# Side-chain changes in a minibinder against a Bacteroidota Lrp/AsnC regulator

Target, an Lrp/AsnC family transcriptional regulator or one domain of it: MIDLDPTDKAILRLLQEDSTITIKEMAAQLHLSTTPIFDRMKKLEKSGVIKKYVALVDNTLVGKSLTIFINISIKEHGKDAIDEFIKEIIKFDEVMECHHVSGDSDFLIKLLLQDITSYNQFILDKLAIIPNIGKVESRFSLSERKNTTVIKI

Starting minibinder, 67 residues: RRRRRVSREIRELIKNNGPADAEEWRRVFEKILRIFRKNGLSREILKFYLSLLLRIFFRRRRRRRRR

The site comprises a largely hydrophobic helical surface (target Ile116 to Ala128), a strand (Gly134 to Phe140) and nearby residues, including Lys75 and Leu142 in loops. The binder meets it with helices 2 and 3. All structures and binding outcomes here come from computation, not measurement. Each candidate is built on and compared with the template, the best design so far.

## Candidate 1

With p.Leu46Ile + p.Leu54Ile + p.Arg55Gln, predicted affinity falls. In helix 3, Ile46 gains packing against target Ile116, Ile54 keeps leucine's contacts with Ile123 and Val136, and Gln55 stays peripheral. Elsewhere, contacts with target Tyr119 and Leu142 are lost while others form, leaving no single change to blame.

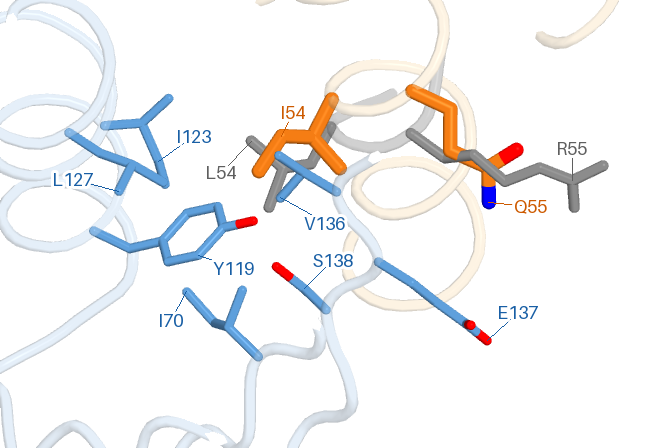
Binder p.Leu54Ile + p.Arg55Gln near target Ile123, Val136 and Glu137, with old side chains gray, new ones orange and target residues blue. Here and below, any dashes link polar atoms that lie close in one sampled model; a bond that most other predictions lack is treated as absent in the text.

## Candidate 2

Alone, p.Arg55Thr leaves predicted affinity essentially unchanged. Arginine only grazes target Val136 and Glu137, whereas threonine hydrogen-bonds to the Val136 backbone. That bond may merely replace one with water. The template stays.

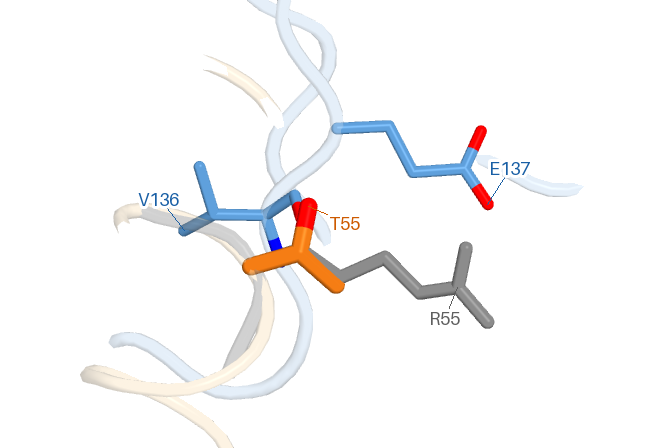
Binder p.Arg55Thr beside target Val136 and Glu137.

## Candidate 3

The change p.Leu50Phe is predicted to diminish binding sharply. Both helix 3 side chains lie against target Ile116, Tyr119 and Phe140, so the contacts do not explain the loss. The ring may fit poorly in a space suited to leucine.

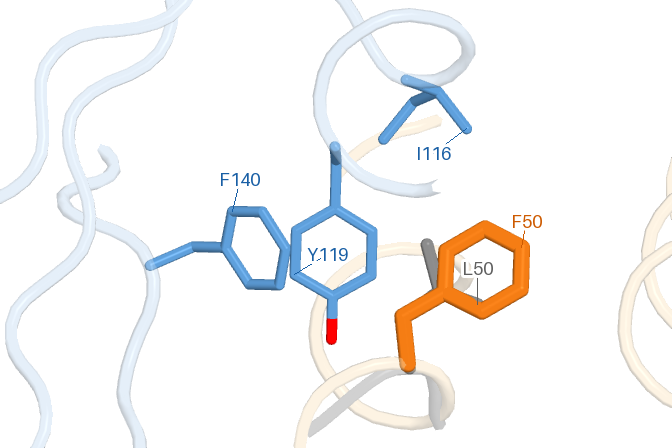
Binder p.Leu50Phe among target Ile116, Tyr119 and Phe140.

## Candidate 4

For p.Arg55Phe, predicted affinity falls. Phenylalanine rests on target Lys135 and Glu137, making more contact than arginine does. These charged neighbours are plausibly poor partners for a nonpolar ring.

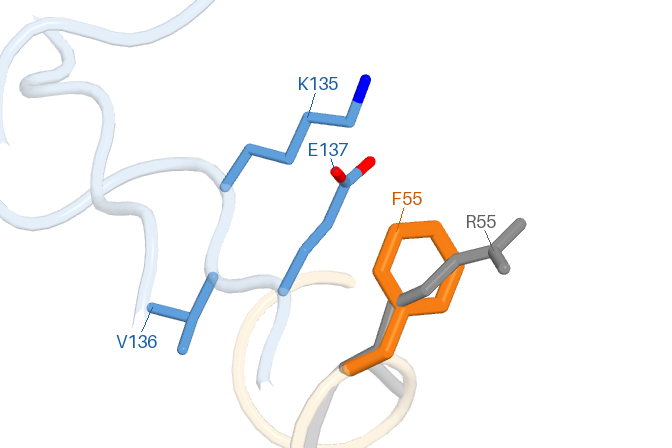
Binder p.Arg55Phe near target Lys135, Val136 and Glu137.

## Candidate 5

Introducing p.Arg61Glu makes predicted affinity fall steeply, and the complex can no longer be modelled reliably. Arg61, in helix 3, touches target Ala128 and hydrogen-bonds to its backbone. Glutamate is shorter and cannot donate such a bond, which probably contributes.

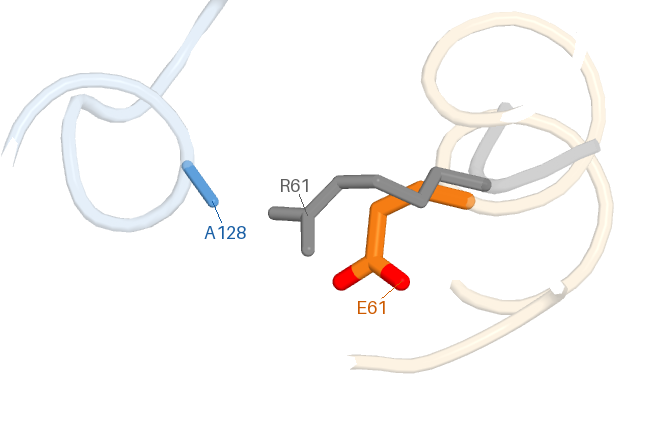
Binder p.Arg61Glu beside target Ala128.

## Candidate 6

The substitution p.Phe58Val is predicted to diminish binding greatly, leaving the binder's placement uncertain. Phe58, also in helix 3, spans target Leu127, Ala128, Ile133 and Val136. Valine is likely too small to cover this hydrophobic patch.

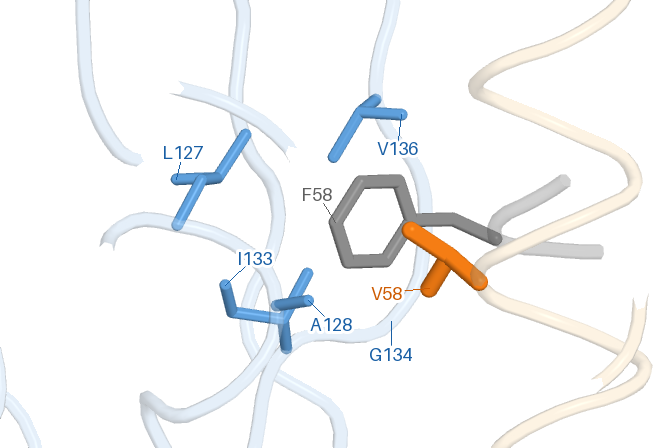
Binder p.Phe58Val near target Leu127, Ala128, Ile133 and Val136.

## Candidate 7

With p.Leu50Ser, predicted affinity falls heavily and no dependable binding arrangement emerges. Small, polar serine cannot replace leucine's packing against target Ile116, Tyr119 and Phe140. Together with candidate 3, this suggests that the position needs a hydrophobic side chain of particular size.

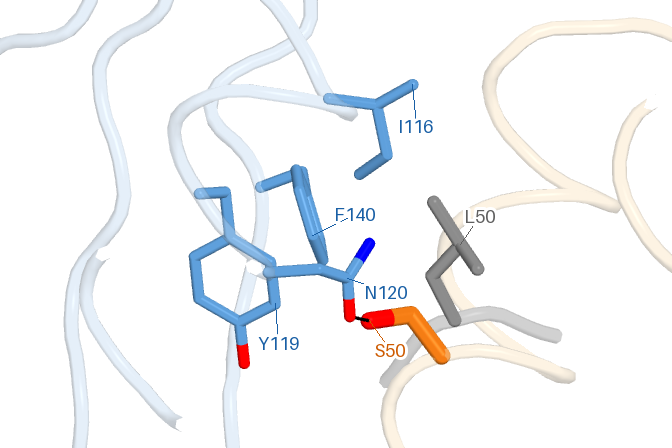
Binder p.Leu50Ser near target Ile116, Tyr119 and Phe140.

## Candidate 8

For p.Arg65Glu, predicted affinity rises. Arg65, late in helix 3, has no stable partner on the target, whereas glutamate forms a salt bridge with target Lys75. Replacing a like charge with an opposite one probably explains the gain. This candidate becomes the template.

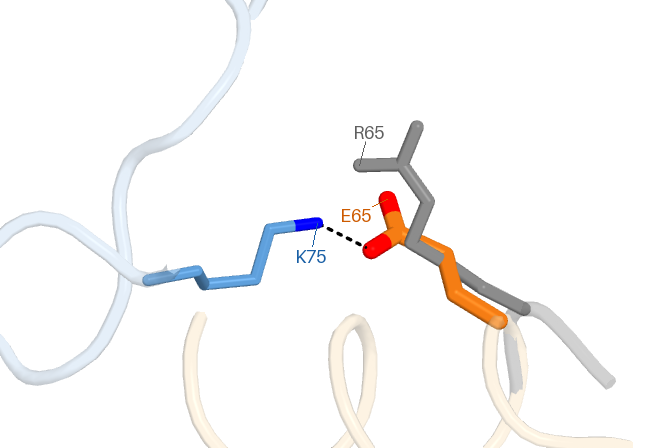
Binder p.Arg65Glu beside target Lys75.

## Candidate 9

Together, p.Leu33Gln + p.Lys47Asp + p.Glu65Lys are predicted to diminish binding severely, with no trustworthy model of the complex. In the template, Leu33 in helix 2 brushes target Ile116, Lys47 in helix 3 lies against Phe140, and Glu65 pairs with Lys75. Glutamine and aspartate offer little nonpolar surface, and lysine cannot keep the salt bridge, so each may contribute.

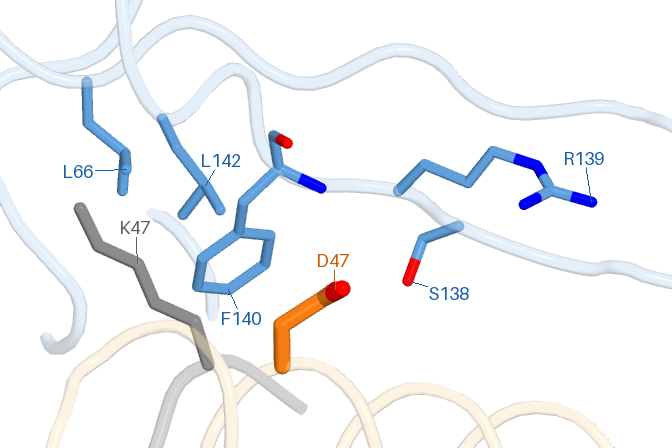
Binder p.Lys47Asp near target Leu66, Phe140 and Leu142.

## Candidate 10

The combination p.Asp21Thr + p.Lys47Tyr + p.Arg60Glu is predicted to boost binding. Lys47 reaches only target Phe140, while tyrosine's broad ring also covers Leu66, Ile116 and Leu142. Binder Ser51 gains a hydrogen bond to target Ser138, and Leu50 loses one to Tyr119.

Positions 21 (a loop) and 60 (helix 3) make no lasting target contact before or after. Tyr47 is thus a plausible contributor, though its effect is not isolated. All three changes enter the template.

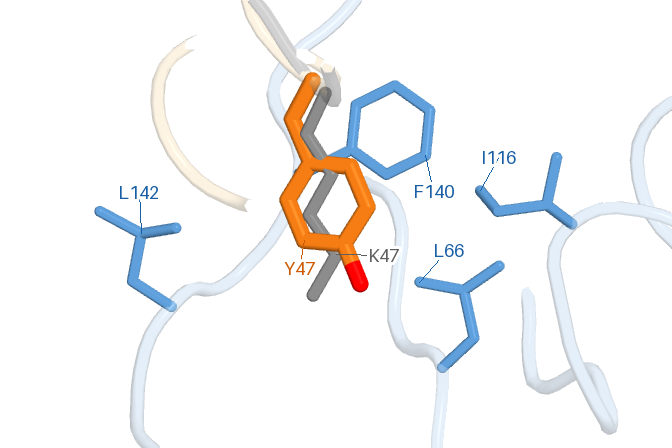
Binder p.Lys47Tyr among target Leu66, Ile116, Phe140 and Leu142.

## Candidate 11

After p.Trp25Gly + p.Ser51Ala + p.Arg55Ser, predicted affinity falls sharply. Glycine in helix 2 gives up tryptophan's packing on target Tyr119, Ile123 and Leu124 and its hydrogen bond to Asn120. Ala51 loses both hydrogen bonds to Ser138, and Ser55 loses the salt bridge that Arg55 makes with Glu137 in this template. New contacts elsewhere apparently cannot compensate.

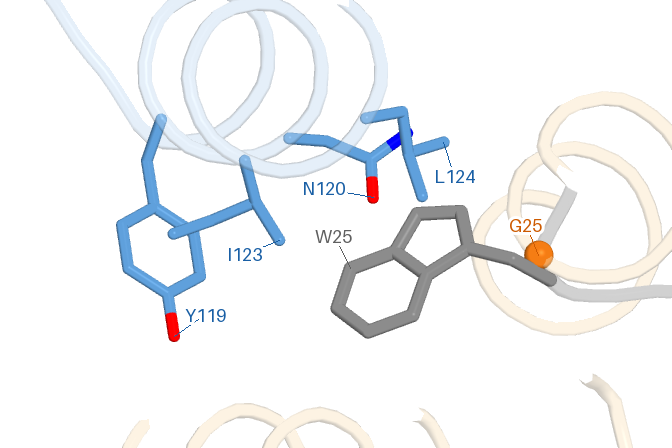
Binder p.Trp25Gly near target Tyr119, Asn120, Ile123 and Leu124.

## Candidate 12

The set p.Arg26Tyr + p.Tyr47Phe + p.Phe58Leu is predicted to diminish binding substantially. Tyr26 in helix 2 keeps target Leu124 and adds Asn120, and Phe47 retains all of tyrosine's partners. Leu58, however, no longer reaches Leu127 or Ile133. This echoes candidate 6 and makes position 58 the leading suspect, although packing on target Tyr119 also thins.

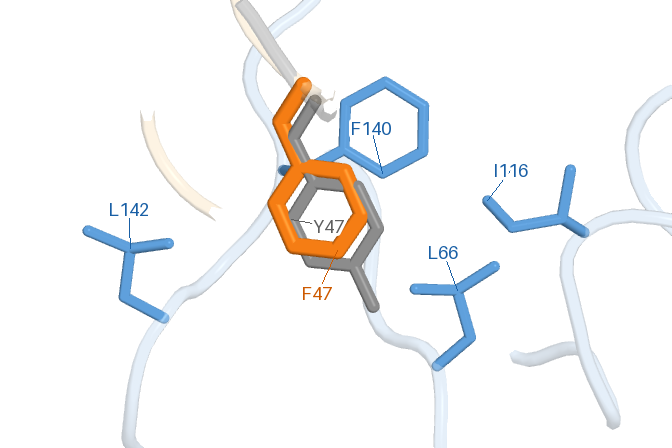
Binder p.Tyr47Phe among target Leu66, Ile116, Phe140 and Leu142.

## Candidate 13

With p.Phe29Ala + p.Tyr47Val + p.Leu54Trp, predicted affinity falls greatly and the binding geometry becomes uncertain. Two rings are removed: Phe29 in helix 2, which covers target Ile116, Tyr119 and Asn120, and Tyr47. Tryptophan may also crowd Ile123 and Val136, where leucine sits. These effects cannot be separated.

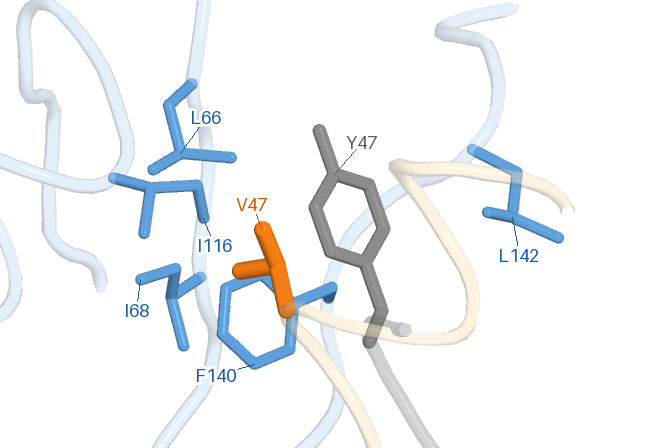
Binder p.Tyr47Val, overlaid on the template's pose, near target Leu66, Ile116, Phe140 and Leu142.

## Candidate 14

Under p.Leu33Val + p.Arg43Glu + p.Leu52Phe, predicted affinity holds about level. Valine preserves leucine's contact with target Ile116, and position 52 in helix 3 stays clear of the target. Glu43, in the same helix, loses arginine's hydrogen bond to the Leu142 backbone, and Tyr47 slips off Ile116, with no evident net cost. The template is retained.

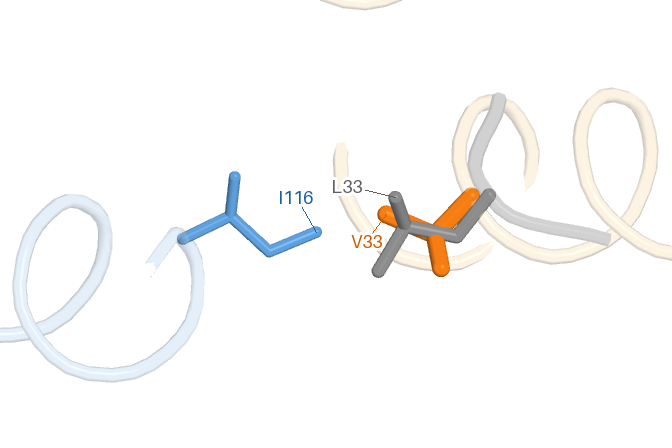
Binder p.Leu33Val beside target Ile116.

## Candidate 15

Combining p.Arg26Ala + p.Phe29Gln + p.Ser51Ala is predicted to diminish binding. Ala26 no longer reaches target Leu124, and Ala51 forfeits the hydrogen bonds to Ser138. Gln29 trades the ring's packing for a hydrogen bond to Asn120, which seemingly cannot offset the combined losses.

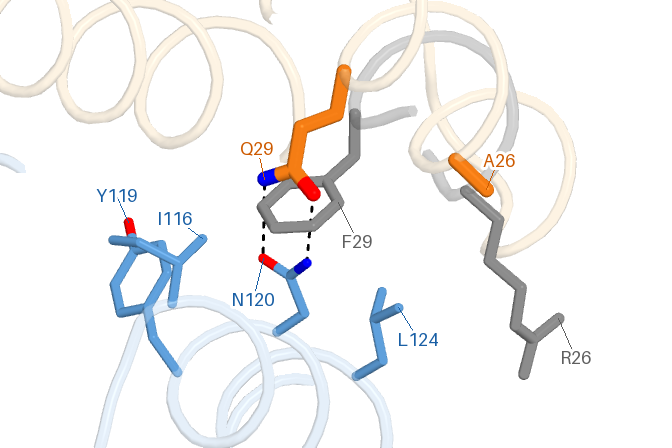
Binder p.Phe29Gln + p.Arg26Ala near target Ile116, Tyr119, Asn120 and Leu124.

## Candidate 16

On its own, p.Arg43Gln has little effect on predicted affinity. The hydrogen bond to the target's Leu142 backbone disappears, as do the contacts of binder Phe29 with Tyr119 and Tyr47 with Ile116. As in candidate 14, the Arg43 bond appears dispensable. The template stays.

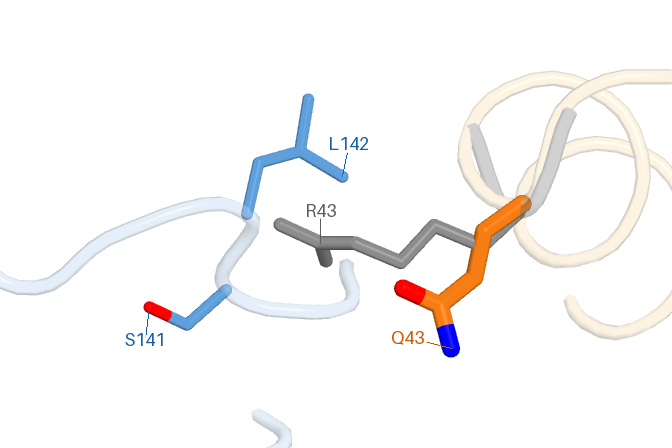
Binder p.Arg43Gln near target Ser141 and Leu142.

## Candidate 17

For p.Trp25Phe + p.Arg43Leu + p.Arg55Glu, predicted affinity falls. Phe25 keeps target Ile123 and Leu124 but loses Tyr119 and, lacking the indole NH, the bond to Asn120. Glu55 replaces the Glu137 salt bridge with a like charge. Leu43 loses the bond to Leu142, a loss tolerated earlier, so positions 25 and 55 are likelier causes.

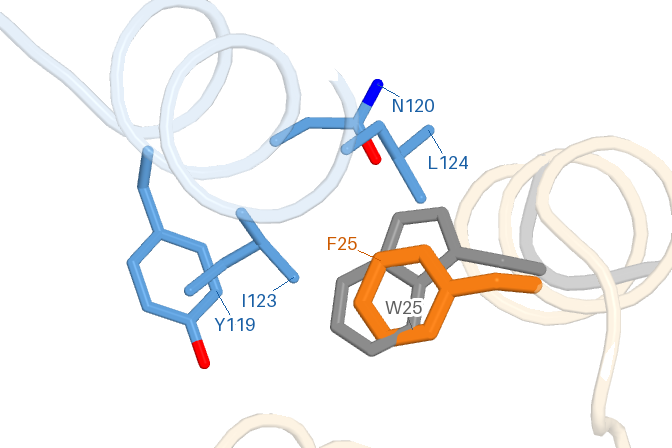
Binder p.Trp25Phe near target Tyr119, Asn120, Ile123 and Leu124.

## Candidate 18

The changes p.Leu54Val + p.Phe58Thr + p.Glu65Tyr are predicted to diminish binding markedly. Val54 still meets target Ile123 and Val136. Thr58 hydrogen-bonds to the Gly134 backbone but keeps only Val136 of phenylalanine's hydrophobic partners, and Tyr65 loses the Lys75 salt bridge. Candidates 6 and 8 suggest that both losses matter.

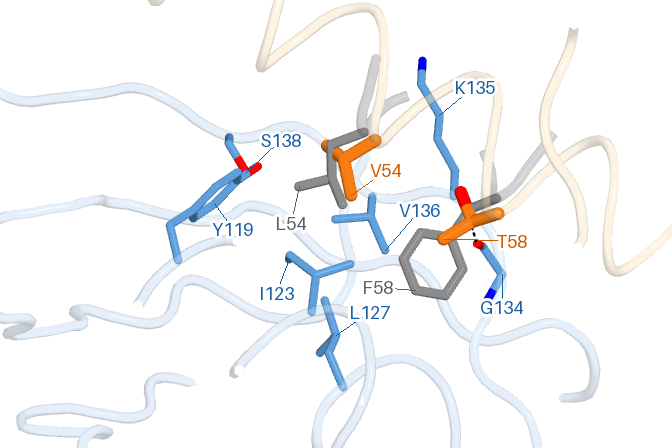
Binder p.Leu54Val + p.Phe58Thr near target Ile123, Leu127, Gly134 and Val136.

## The best design and what the target wants

Candidate 10 is best overall, carrying p.Asp21Thr + p.Lys47Tyr + p.Arg60Glu + p.Arg65Glu. Its predicted affinity is far above the starting design's, and its interface is modelled with confidence.

Final sequence: RRRRRVSREIRELIKNNGPATAEEWRRVFEKILRIFRKNGLSREILYFYLSLLLRIFFRERRRRERR

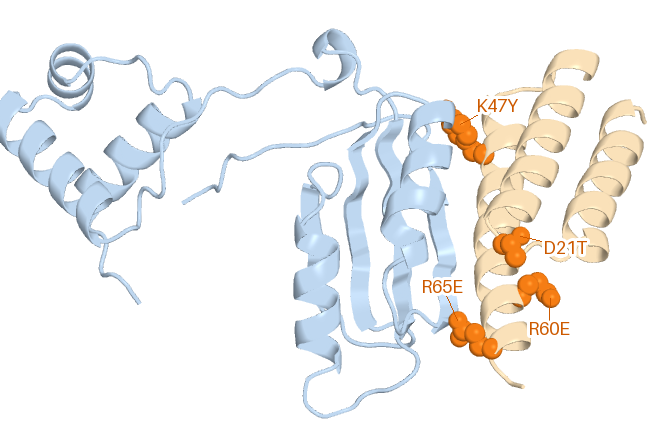
The final complex, with the target pale blue, the binder pale orange and side chains that differ from the start as orange spheres.

The predictions favor a closely fitted hydrophobic core. Single changes support binder Leu50 against target Ile116, Tyr119 and Phe140, and Phe58 across Leu127, Ala128, Ile133 and Val136. Combined changes suggest, less directly, keeping Trp25, Phe29 and Leu54 on the target's helical surface and an aromatic ring at 47 beside Leu66, Phe140 and Leu142.

Around this core, they favor matched polar partners: binder Glu65 for target Lys75, Arg61 for the Ala128 backbone and, more tentatively, Ser51 for Ser138. Position 55 suits arginine or threonine better than phenylalanine, while position 43 appears tolerant. The models advise against shrinking Phe58, making position 50 bulky or small and polar, reversing the charge at 61, or giving up broad hydrophobic packing for a lone hydrogen bond.